A phenylalanine, lying on a strand near an isoleucine and a histidine, was the most distinctive residue of this site on HypC, a bacterial hydrogenase assembly protein. Much of the remaining surface consisted of loops rich in polar and charged residues. The binder was an antibody Fv. Every structure and binding outcome described here was computed rather than measured.

Target sequence: MCLAVPGKIISLKNSNAEVDFNGVKRAVSLDLVPEAKKNDYVLVHAGFAIQVLEPKEAEETLKLFAEIYGKEHKDALSGPLSHVKP

Starting design: VH: EVQLVQSGAEVKKPGASVKVSCKASGYTFDRYVIHWVRQAPGQGLEWIGGILPLIDYTKYRRKFQGRVTMTADTSTSTVYMELSSLRSEDTAVYYCTRKFSPDDYNDMAYWGQGTLVTVSS VL: DVQVTQSPSSLSASVGDRVTITCRSSQSLQNDNGNNFLSWYLHKPGKAPQLLIYGASNRASGVPDRFSGSGSGTDFTLTISSLQPEDFATYYCLQFLHMPRTFGQGTKVEIK

The predicted pose of the binder on its target:
Amino acid sequence: MCLAVPGKIISLKNSNAEVDFNGVKRAVSLDLVPEAKKNDYVLVHAGFAIQVLEPKEAEETLKLFAEIYGKEHKDALSGPLSHVKP
Amino acid sequence: EVQLVQSGAEVKKPGASVKVSCKASGYTFDRYVIHWVRQAPGQGLEWIGGILPLIDYTKYRRKFQGRVTMTADTSTSTVYMELSSLRSEDTAVYYCTRKFSPDDYNDMAYWGQGTLVTVSS
Amino acid sequence: DVQVTQSPSSLSASVGDRVTITCRSSQSLQNDNGNNFLSWYLHKPGKAPQLLIYGASNRASGVPDRFSGSGSGTDFTLTISSLQPEDFATYYCLQFLHMPRTFGQGTKVEIK
């Protein structure tokens, strides 16, 4: 199962972004969502941002993600994102 | 060396479908978005959409939504673009293309040779 | 859709002439880091488009130094300092910051 993980864009570099997944930072490609900006929330799958979330959508998605895992984001980032590029 | 080699020219009747292939070599196939761009006779270049083979993720320009399907076959390093309900306005040369490198903000650096699709009665 | 408008639509020039083509975007093509998501292409009938300039001002590999790009934000320029016989073609700009990706309508450079 491929899980998309919500995160916040904290900086941009060329066509990539540094994304914060509740304290865990990873490099993410913006090739699929080039319009994404600093402070946007994105869904990330396989090292690619696949969707820019609206603020309410981001809030709901983060809440759902926390309920499903109930733990630190490390469990989610260790699984489906093990191939995410730095 | 990066190469994108497309399937040959097609002649179709209105209402039919066409499926154009783009075989990639010389790079890690599944980690690059492949874009499709067309040019109708006497017209400019028009982006159709793109596919990321790694996760089979597609994004299409709105005017093609519902008529275009892009797919990828990782085992043959080939992407496909299928356009249905063809009209005479769909007569064009269709190109597949990819960016230069994953870390740069360039776009559409490597191009296939083009595939002429002719839609005529 | 972000509009990208080229000027002129066509021009006639002689070998050795300086040629300037402009590209104007309806929205800024600069991201938060100041990078410009604007490329220039050369296109001849029967051939695939060729990337000339990316990031508004960076010459692609193998492109002669007579080609240069400038501008930022919404206004961009491609300059050919001394036109050569192989440069007679149609030129396109591409914006790829905003979805969908959009090309300018093209500028045809013809022999005078």
């Amino acid at each position: 199962m491929c899980l998309a993980v919500p995160g916040k864009i904290i900086s941009l570099k060329n066509s990539n972004a540094e994304v914060d997944f509740n304290g865990v930072k990873r490099a993410v490609s913006l090739d699929l969502v080039p319009e994404a900006k600093k402070n946007d929330y994105v869904l990330v799958h396989a090292g690619f941002a696949i969707q820019v979330l609206e603020p309410k959508e981001a809030e709901e998605t983060l809440k759902l993600f926390a309920e499903i895992y109930g733990k630190e984001h490390k469990d989610a980032l260790s699984g489906p994102l093990s191939h995410v590029k730095p | 060396e990066v190469q994108l080699v497309q399937s040959g020219a097609e002649v179709k009747k209105p209402g039919a479908s066409v499926k154009v292939s783009c075989k990639a070599s010389g790079y890690t196939f599944d980690r690059y978005v492949i874009h499709w761009v067309r040019q109708a006779p006497g017209q400019g270049l028009e982006w159709i959409g793109g596919i990321l083979p790694l996760i089979d993720y597609t994004k299409y320009r709105r005017k093609f939504q519902g008529r275009v399907t892009m797919t990828a076959d990782t085992s043959t390093s080939t992407v496909y673009m299928e356009l249905s309900s063809l009209r005479s306005e769909d007569t064009a040369v269709y190109y597949c293309t990819r960016k230069f490198s994953p870390d740069d903000y360039n776009d559409m650096a490597y191009w296939g040779q083009g595939t002429l699709v002719t839609v005529s009665s | 859709d972000v509009q990208v408008t080229q000027s002129p639509s066509s021009l006639s020039a002689s070998v050795g002439d300086r040629v300037t083509i402009t590209c104007r975007s309806s929205q800024s093509l600069q991201n938060d880091n100041g990078n410009n998501f604007l490329s220039w292409y050369l296109h001849k009938p029967g051939k695939a488009p060729q990337l000339l300039i990316y990031g508004a001002s960076n010459r692609a590999s193998g492109v002669p130094d007579r080609f240069s790009g400038s501008g930022s934000g919404t206004d961009f320029t491609l300059t050919i300092s001394s036109l050569q016989p192989e440069d007679f073609a149609t030129y396109y700009c591409l914006q790829f910051l905003h979805m969908p990706r959009t090309f300018g309508q093209g500028t045809k450079v013809e022999i005078k």

Numbering ran sequentially along each chain, without an antibody numbering scheme. Binder residues are marked VH or VL, and all others belong to the target.

In the starting model, CDR-H2 laid VH L52, VH L54, VH I55 and VH Y57 against a patch formed by target L32, H45, A46, F48 and I50. CDR-H3 met target N14 through N16, with VH K99 forming a salt bridge to target D31. CDR-L1 lay against target L12, and CDR-L3 reached target D31 and E35. Each variant made one replacement in the working design, meaning the best design up to that point.

## Variant 1: VL N31V

Under VL N31V, interaction with the target was predicted to be disfavoured. This CDR-L1 asparagine had only grazed target L12 and N14, and the valine variant could not be placed reliably. Such light contact did not explain the loss, although a branched, nonpolar side chain may have suited the loop less well. Asparagine stayed.

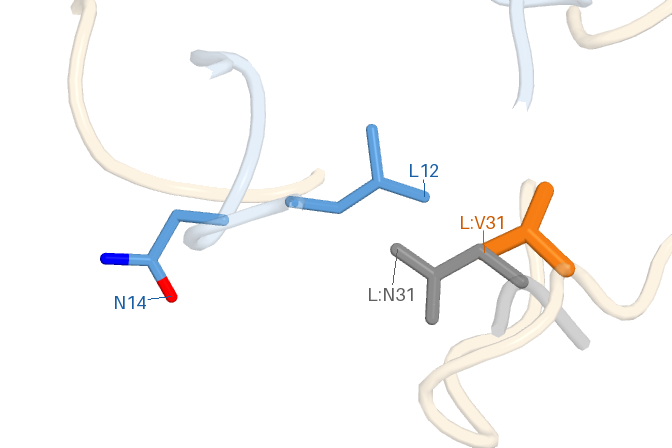
VL N31V near target L12 and N14, with the old side chain in gray, the new one in orange and target residues in blue. Each close-up shows one of several predicted models, with close polar atoms joined by dashes; the discussion ignores those that don't recur across predictions.

## Variant 2: VH I55V

VH I55V, compared with the working design, was predicted to reduce affinity. The CDR-H2 isoleucine had rested against target H45, whereas the variant gave no dependable binding geometry. Valine is a carbon shorter and perhaps could not fill the space beside the histidine ring. The replacement was dropped.

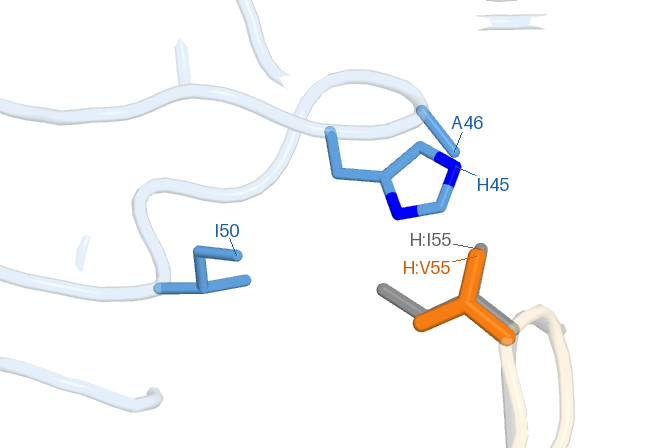
VH I55V beside target H45, A46 and I50.

## Variant 3: VH P102Q

Following VH P102Q, the Fv was expected to bind about as strongly as before. The backbone of this CDR-H3 proline had hydrogen-bonded to target S15. With glutamine, the backbone bonded to target N16 instead, while VH D103 lost its own bond to that residue. The loop apparently traded partners without net benefit, and proline was retained.

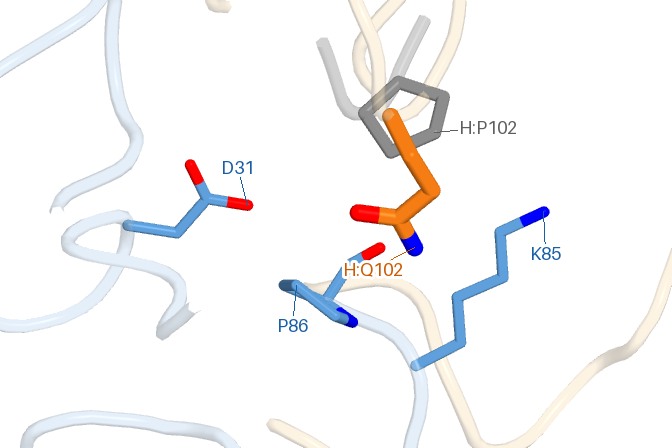
VH P102Q shown with target D31, K85 and P86.

## Variant 4: VL L97N

With VL L97N in place, modelled engagement of the target was far worse than in the working design. The CDR-L3 leucine had made a backbone-to-backbone hydrogen bond with target E35, and the variant yielded no trustworthy complex. Asparagine offers the same backbone atoms, so that bond alone could not explain the result. A short polar side chain may have unsettled the loop, and it was not kept.

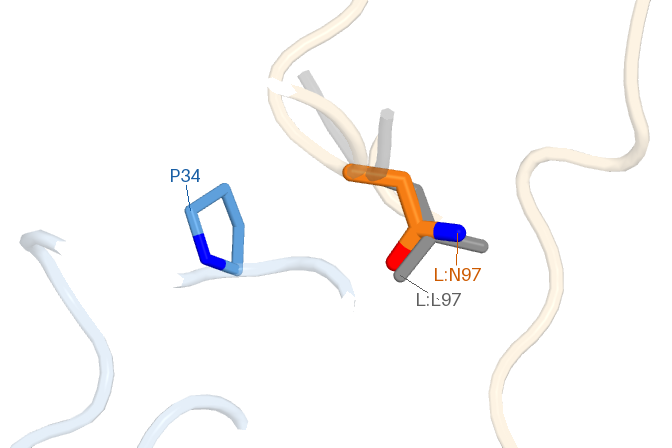
VL L97N next to target P34.

## Variant 5: VL L97R

Under VL L97R, the computed interaction was favoured. Where leucine had offered only its backbone, arginine lay along target E35 and hydrogen-bonded to the backbone of target P34 and E35. Its long stem and hydrogen-donating tip plausibly suited a loop of exposed carbonyls, and its charge may have complemented the glutamate. Elsewhere, the backbone bond from VH P102 moved from target S15 to N16. This variant became the working design.

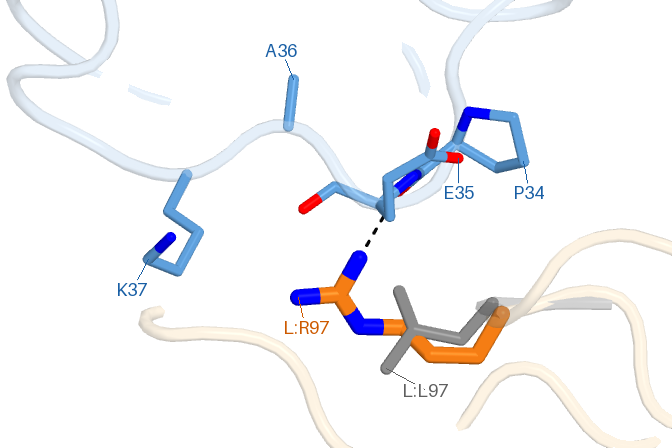
VL L97R alongside target P34, E35, A36 and K37.

## Variant 6: VH Y57L

VH Y57L was predicted to reduce affinity sharply relative to the working design. The CDR-H2 tyrosine had covered target L32 and I50 and hydrogen-bonded to the backbone of I50. Leucine still touched both residues but made no such bond. Because ring and hydroxyl disappeared together, this variant alone could not separate their contributions. Tyrosine remained.

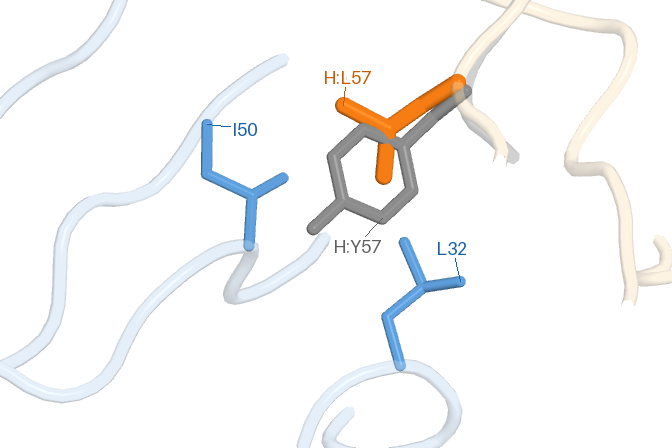
VH Y57L with target L32 and I50.

## Variant 7: VL D32S

Following VL D32S, the Fv was expected to bind more weakly. The CDR-L1 aspartate had leaned on target L12 and hydrogen-bonded to the backbone of target K38, while serine scarcely reached either. Serine was probably too short to span this part of the site, and aspartate was kept.

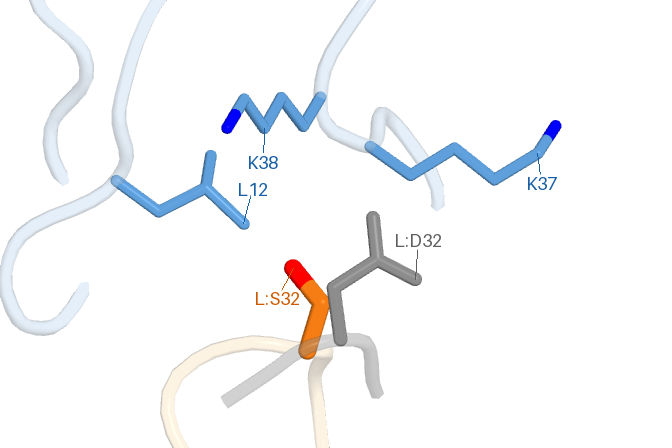
VL D32S near target L12, K37 and K38.

## Variant 8: VL R97K

With VL R97K in place, the target was predicted to be engaged less well than by the working design. Lysine kept hydrogen bonding to the backbone of target E35, but lost arginine's packing there and its bond to target P34. CDR-H3 bonds to target N14, S15 and N16 also shifted. Positive charge alone seemed insufficient to replace the broad guanidinium group, so arginine stayed.

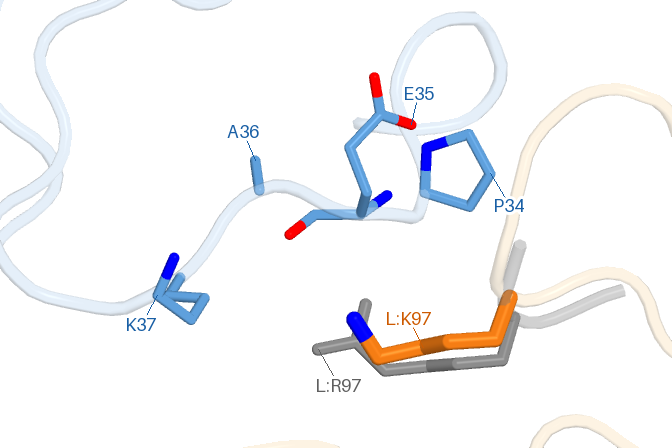
VL R97K beside target P34, E35, A36 and K37.

## Variant 9: VL D32Y

Under VL D32Y, the modelled interaction was strongly disfavoured. No reliable arrangement emerged to compare with aspartate's contacts at target L12 and K38. Taken with the serine result, this suggested a need for intermediate size, or perhaps for negative charge near the target's lysines. The working design was unchanged.

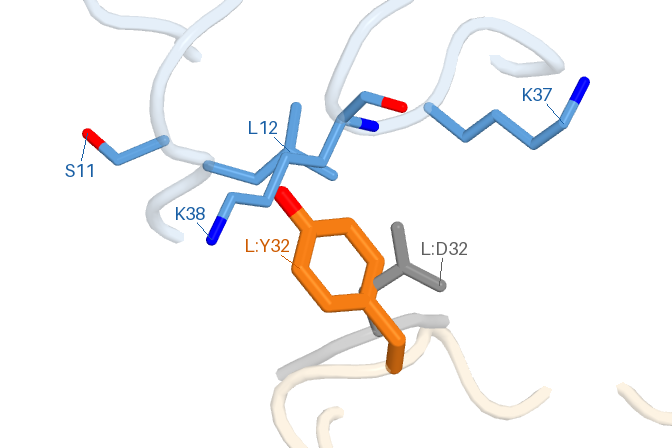
VL D32Y shown with target S11, L12, K37 and K38.

## Variant 10: VH I55Q

VH I55Q, set against the working design, was predicted to reduce affinity greatly. Isoleucine had sat against target H45, but the glutamine variant's placement was too uncertain to read contacts from. Glutamine had ample length, so its polar amide or greater flexibility was the likelier problem in this largely hydrophobic patch. It was discarded.

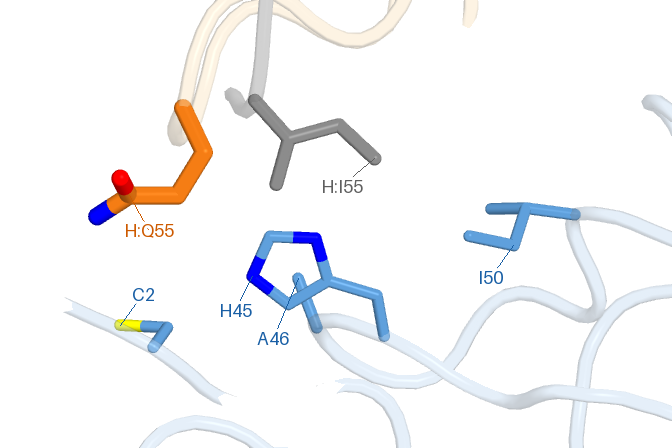
VH I55Q among target C2, H45, A46 and I50.

## Variant 11: VL R97Y

Following VL R97Y, the Fv was expected to bind far more weakly. Tyrosine lay against target P34 and E35 and made a backbone-to-backbone bond with E35, but lacked arginine's side-chain hydrogen bonds. VH P102 also lost its bond to target N16. Packing apparently could not substitute for hydrogen donation to this loop, and arginine was retained.

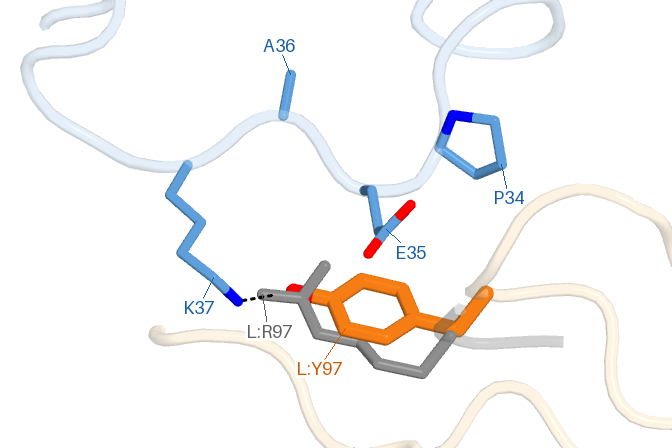
VL R97Y next to target P34, E35, A36 and K37.

## Variant 12: VL N33W

With VL N33W in place, computed engagement was far worse than in the working design. This CDR-L1 asparagine had nestled against target L12 and hydrogen-bonded to its backbone. The variant produced no credible bound structure, possibly because the large indole could not fit where a small amide had approached so closely. Asparagine remained.

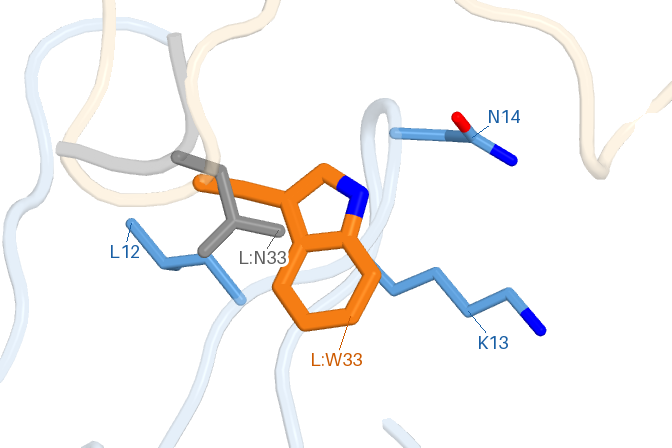
VL N33W near target L12, K13 and N14.

## Variant 13: VH Y105L

Under VH Y105L, interaction with the target was predicted to be favoured. The CDR-H3 tyrosine had rested on target N14, whereas leucine contacted both N14 and S15. VL N35 also gained a hydrogen bond to the backbone of target N14. The smaller side chain may have let this target loop settle between the antibody chains. The replacement joined VL L97R in the working design.

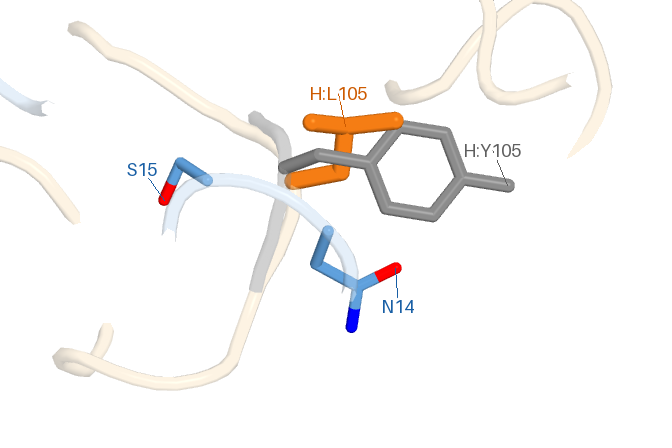
VH Y105L beside target N14 and S15.

## Variant 14: VH Y57F

VH Y57F, compared with the working design, was predicted to roughly preserve affinity. Phenylalanine kept the packing against target L32 and I50 and gave up the bond to the I50 backbone. Leucine had lost the same bond and fared far worse, which pointed to the flat aromatic ring as the important feature. With no clear gain, tyrosine stayed.

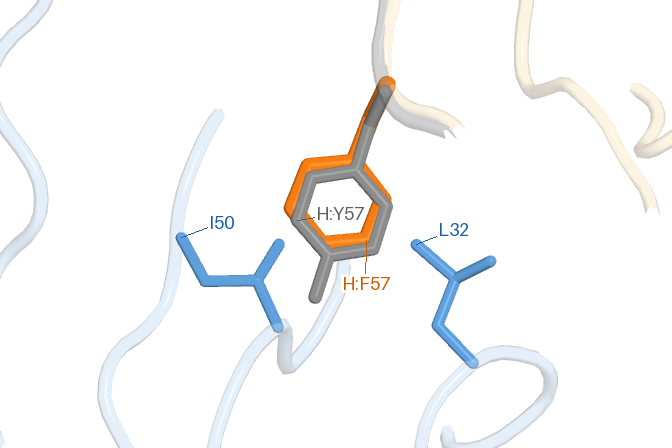
VH Y57F with target L32 and I50.

## Variant 15: VH I55L

Following VH I55L, the Fv was expected to bind about as strongly as before. Leucine maintained the contact with target H45. Nearby, VH L54 lost its packing against target A46, while VH R31 gained a bond to that residue's backbone. Alongside valine and glutamine, this suggested that sufficient hydrophobic bulk mattered more than the branching pattern. Isoleucine was kept.

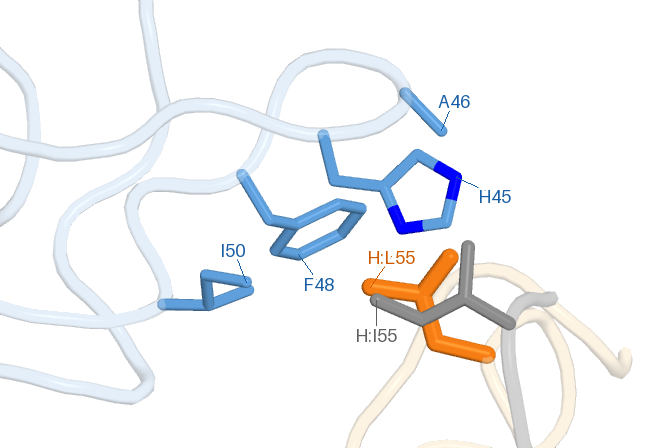
VH I55L among target H45, A46, F48 and I50.

## Variant 16: VL N35D

With VL N35D in place, the target was predicted to be engaged better than by the working design. This CDR-L1 position kept its hydrogen bond to the backbone of target N14 and now also pressed against that residue. Meanwhile, VH K99 lost a bond to target S15, and VL N31 lost packing against target L12. These mixed changes did not clearly explain the gain, though negative charge near target K13 may have helped. The replacement was carried forward.

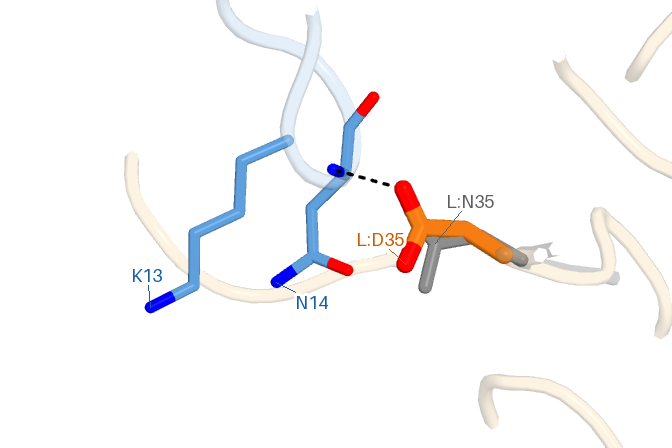
VL N35D next to target K13 and N14.

## Variant 17: VH R31I

Under VH R31I, the computed interaction was essentially unaffected. The CDR-H1 arginine had merely brushed target A46, F48 and K85, and isoleucine only skimmed F48. Removing a positive charge near target K85 brought no evident benefit, probably because the position lay at the rim of the interface. Arginine remained.

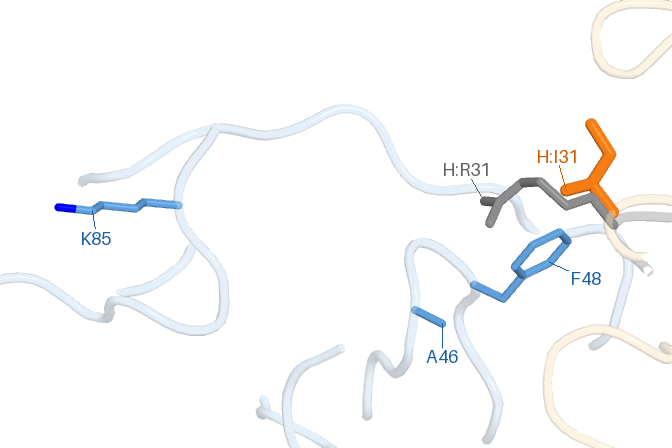
VH R31I near target A46, F48 and K85.

## Variant 18: VH R31Q

VH R31Q was predicted to leave affinity close to that of the working design. Of arginine's faint contacts, glutamine kept only the one with target F48. Elsewhere, packing against target P34 passed from VL F37 to VL M99. Charged, hydrophobic and neutral polar side chains had thus fared alike, as expected of a peripheral position, and the replacement was not adopted.

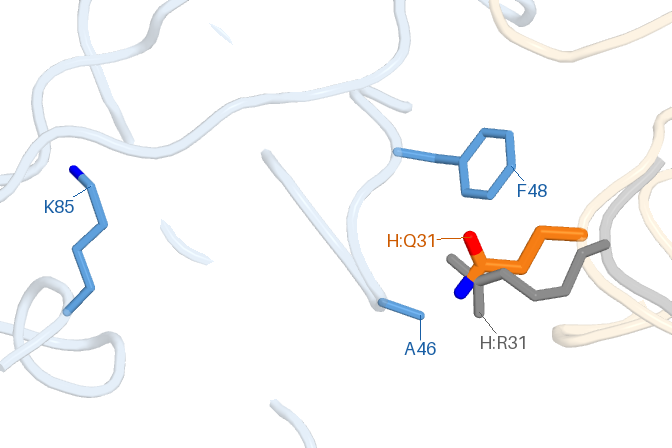
VH R31Q shown with target A46, F48 and K85.

## The final design

The best design combined VL L97R, VH Y105L and VL N35D. Its predicted binding was far better than that of the start, although confidence in the modelled interface was only moderate.

Final design: VH: EVQLVQSGAEVKKPGASVKVSCKASGYTFDRYVIHWVRQAPGQGLEWIGGILPLIDYTKYRRKFQGRVTMTADTSTSTVYMELSSLRSEDTAVYYCTRKFSPDDLNDMAYWGQGTLVTVSS VL: DVQVTQSPSSLSASVGDRVTITCRSSQSLQNDNGDNFLSWYLHKPGKAPQLLIYGASNRASGVPDRFSGSGSGTDFTLTISSLQPEDFATYYCLQFRHMPRTFGQGTKVEIK

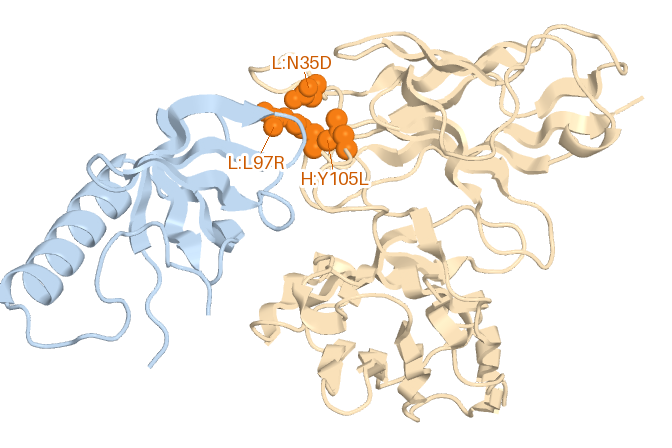
The whole final complex, with the target in pale blue, the binder in pale orange and side chains that differ from the start as orange spheres.

## What the target asked of a binder

Over the hydrophobic patch, the predictions favoured an aromatic ring at VH 57, against target L32 and I50, and isoleucine or leucine at VH 55, against target H45. VH L52 and VH L54 covered target F48, VH K59 bonded to the backbone of target L32, and VH K99 and VL R101 held target D31, but none of these was varied.

Around the polar surface, the predictions favoured side chains that reached the target's backbone: arginine at VL 97 for target P34 through A36, aspartate at VL 32 for target K38, asparagine at VL 33 for target L12, and aspartate at VL 35 for target N14. Leucine was preferred to tyrosine at VH 105, while VH 31 and VH 102 tolerated the replacements tried.

The largest predicted penalties came from bulky aromatics at VL 32 or VL 33, asparagine or tyrosine at VL 97, glutamine at VH 55 and loss of the ring at VH 57. Valine at VL 31 or VH 55, serine at VL 32 and lysine in place of arginine at VL 97 were less costly in the models, but also worth avoiding.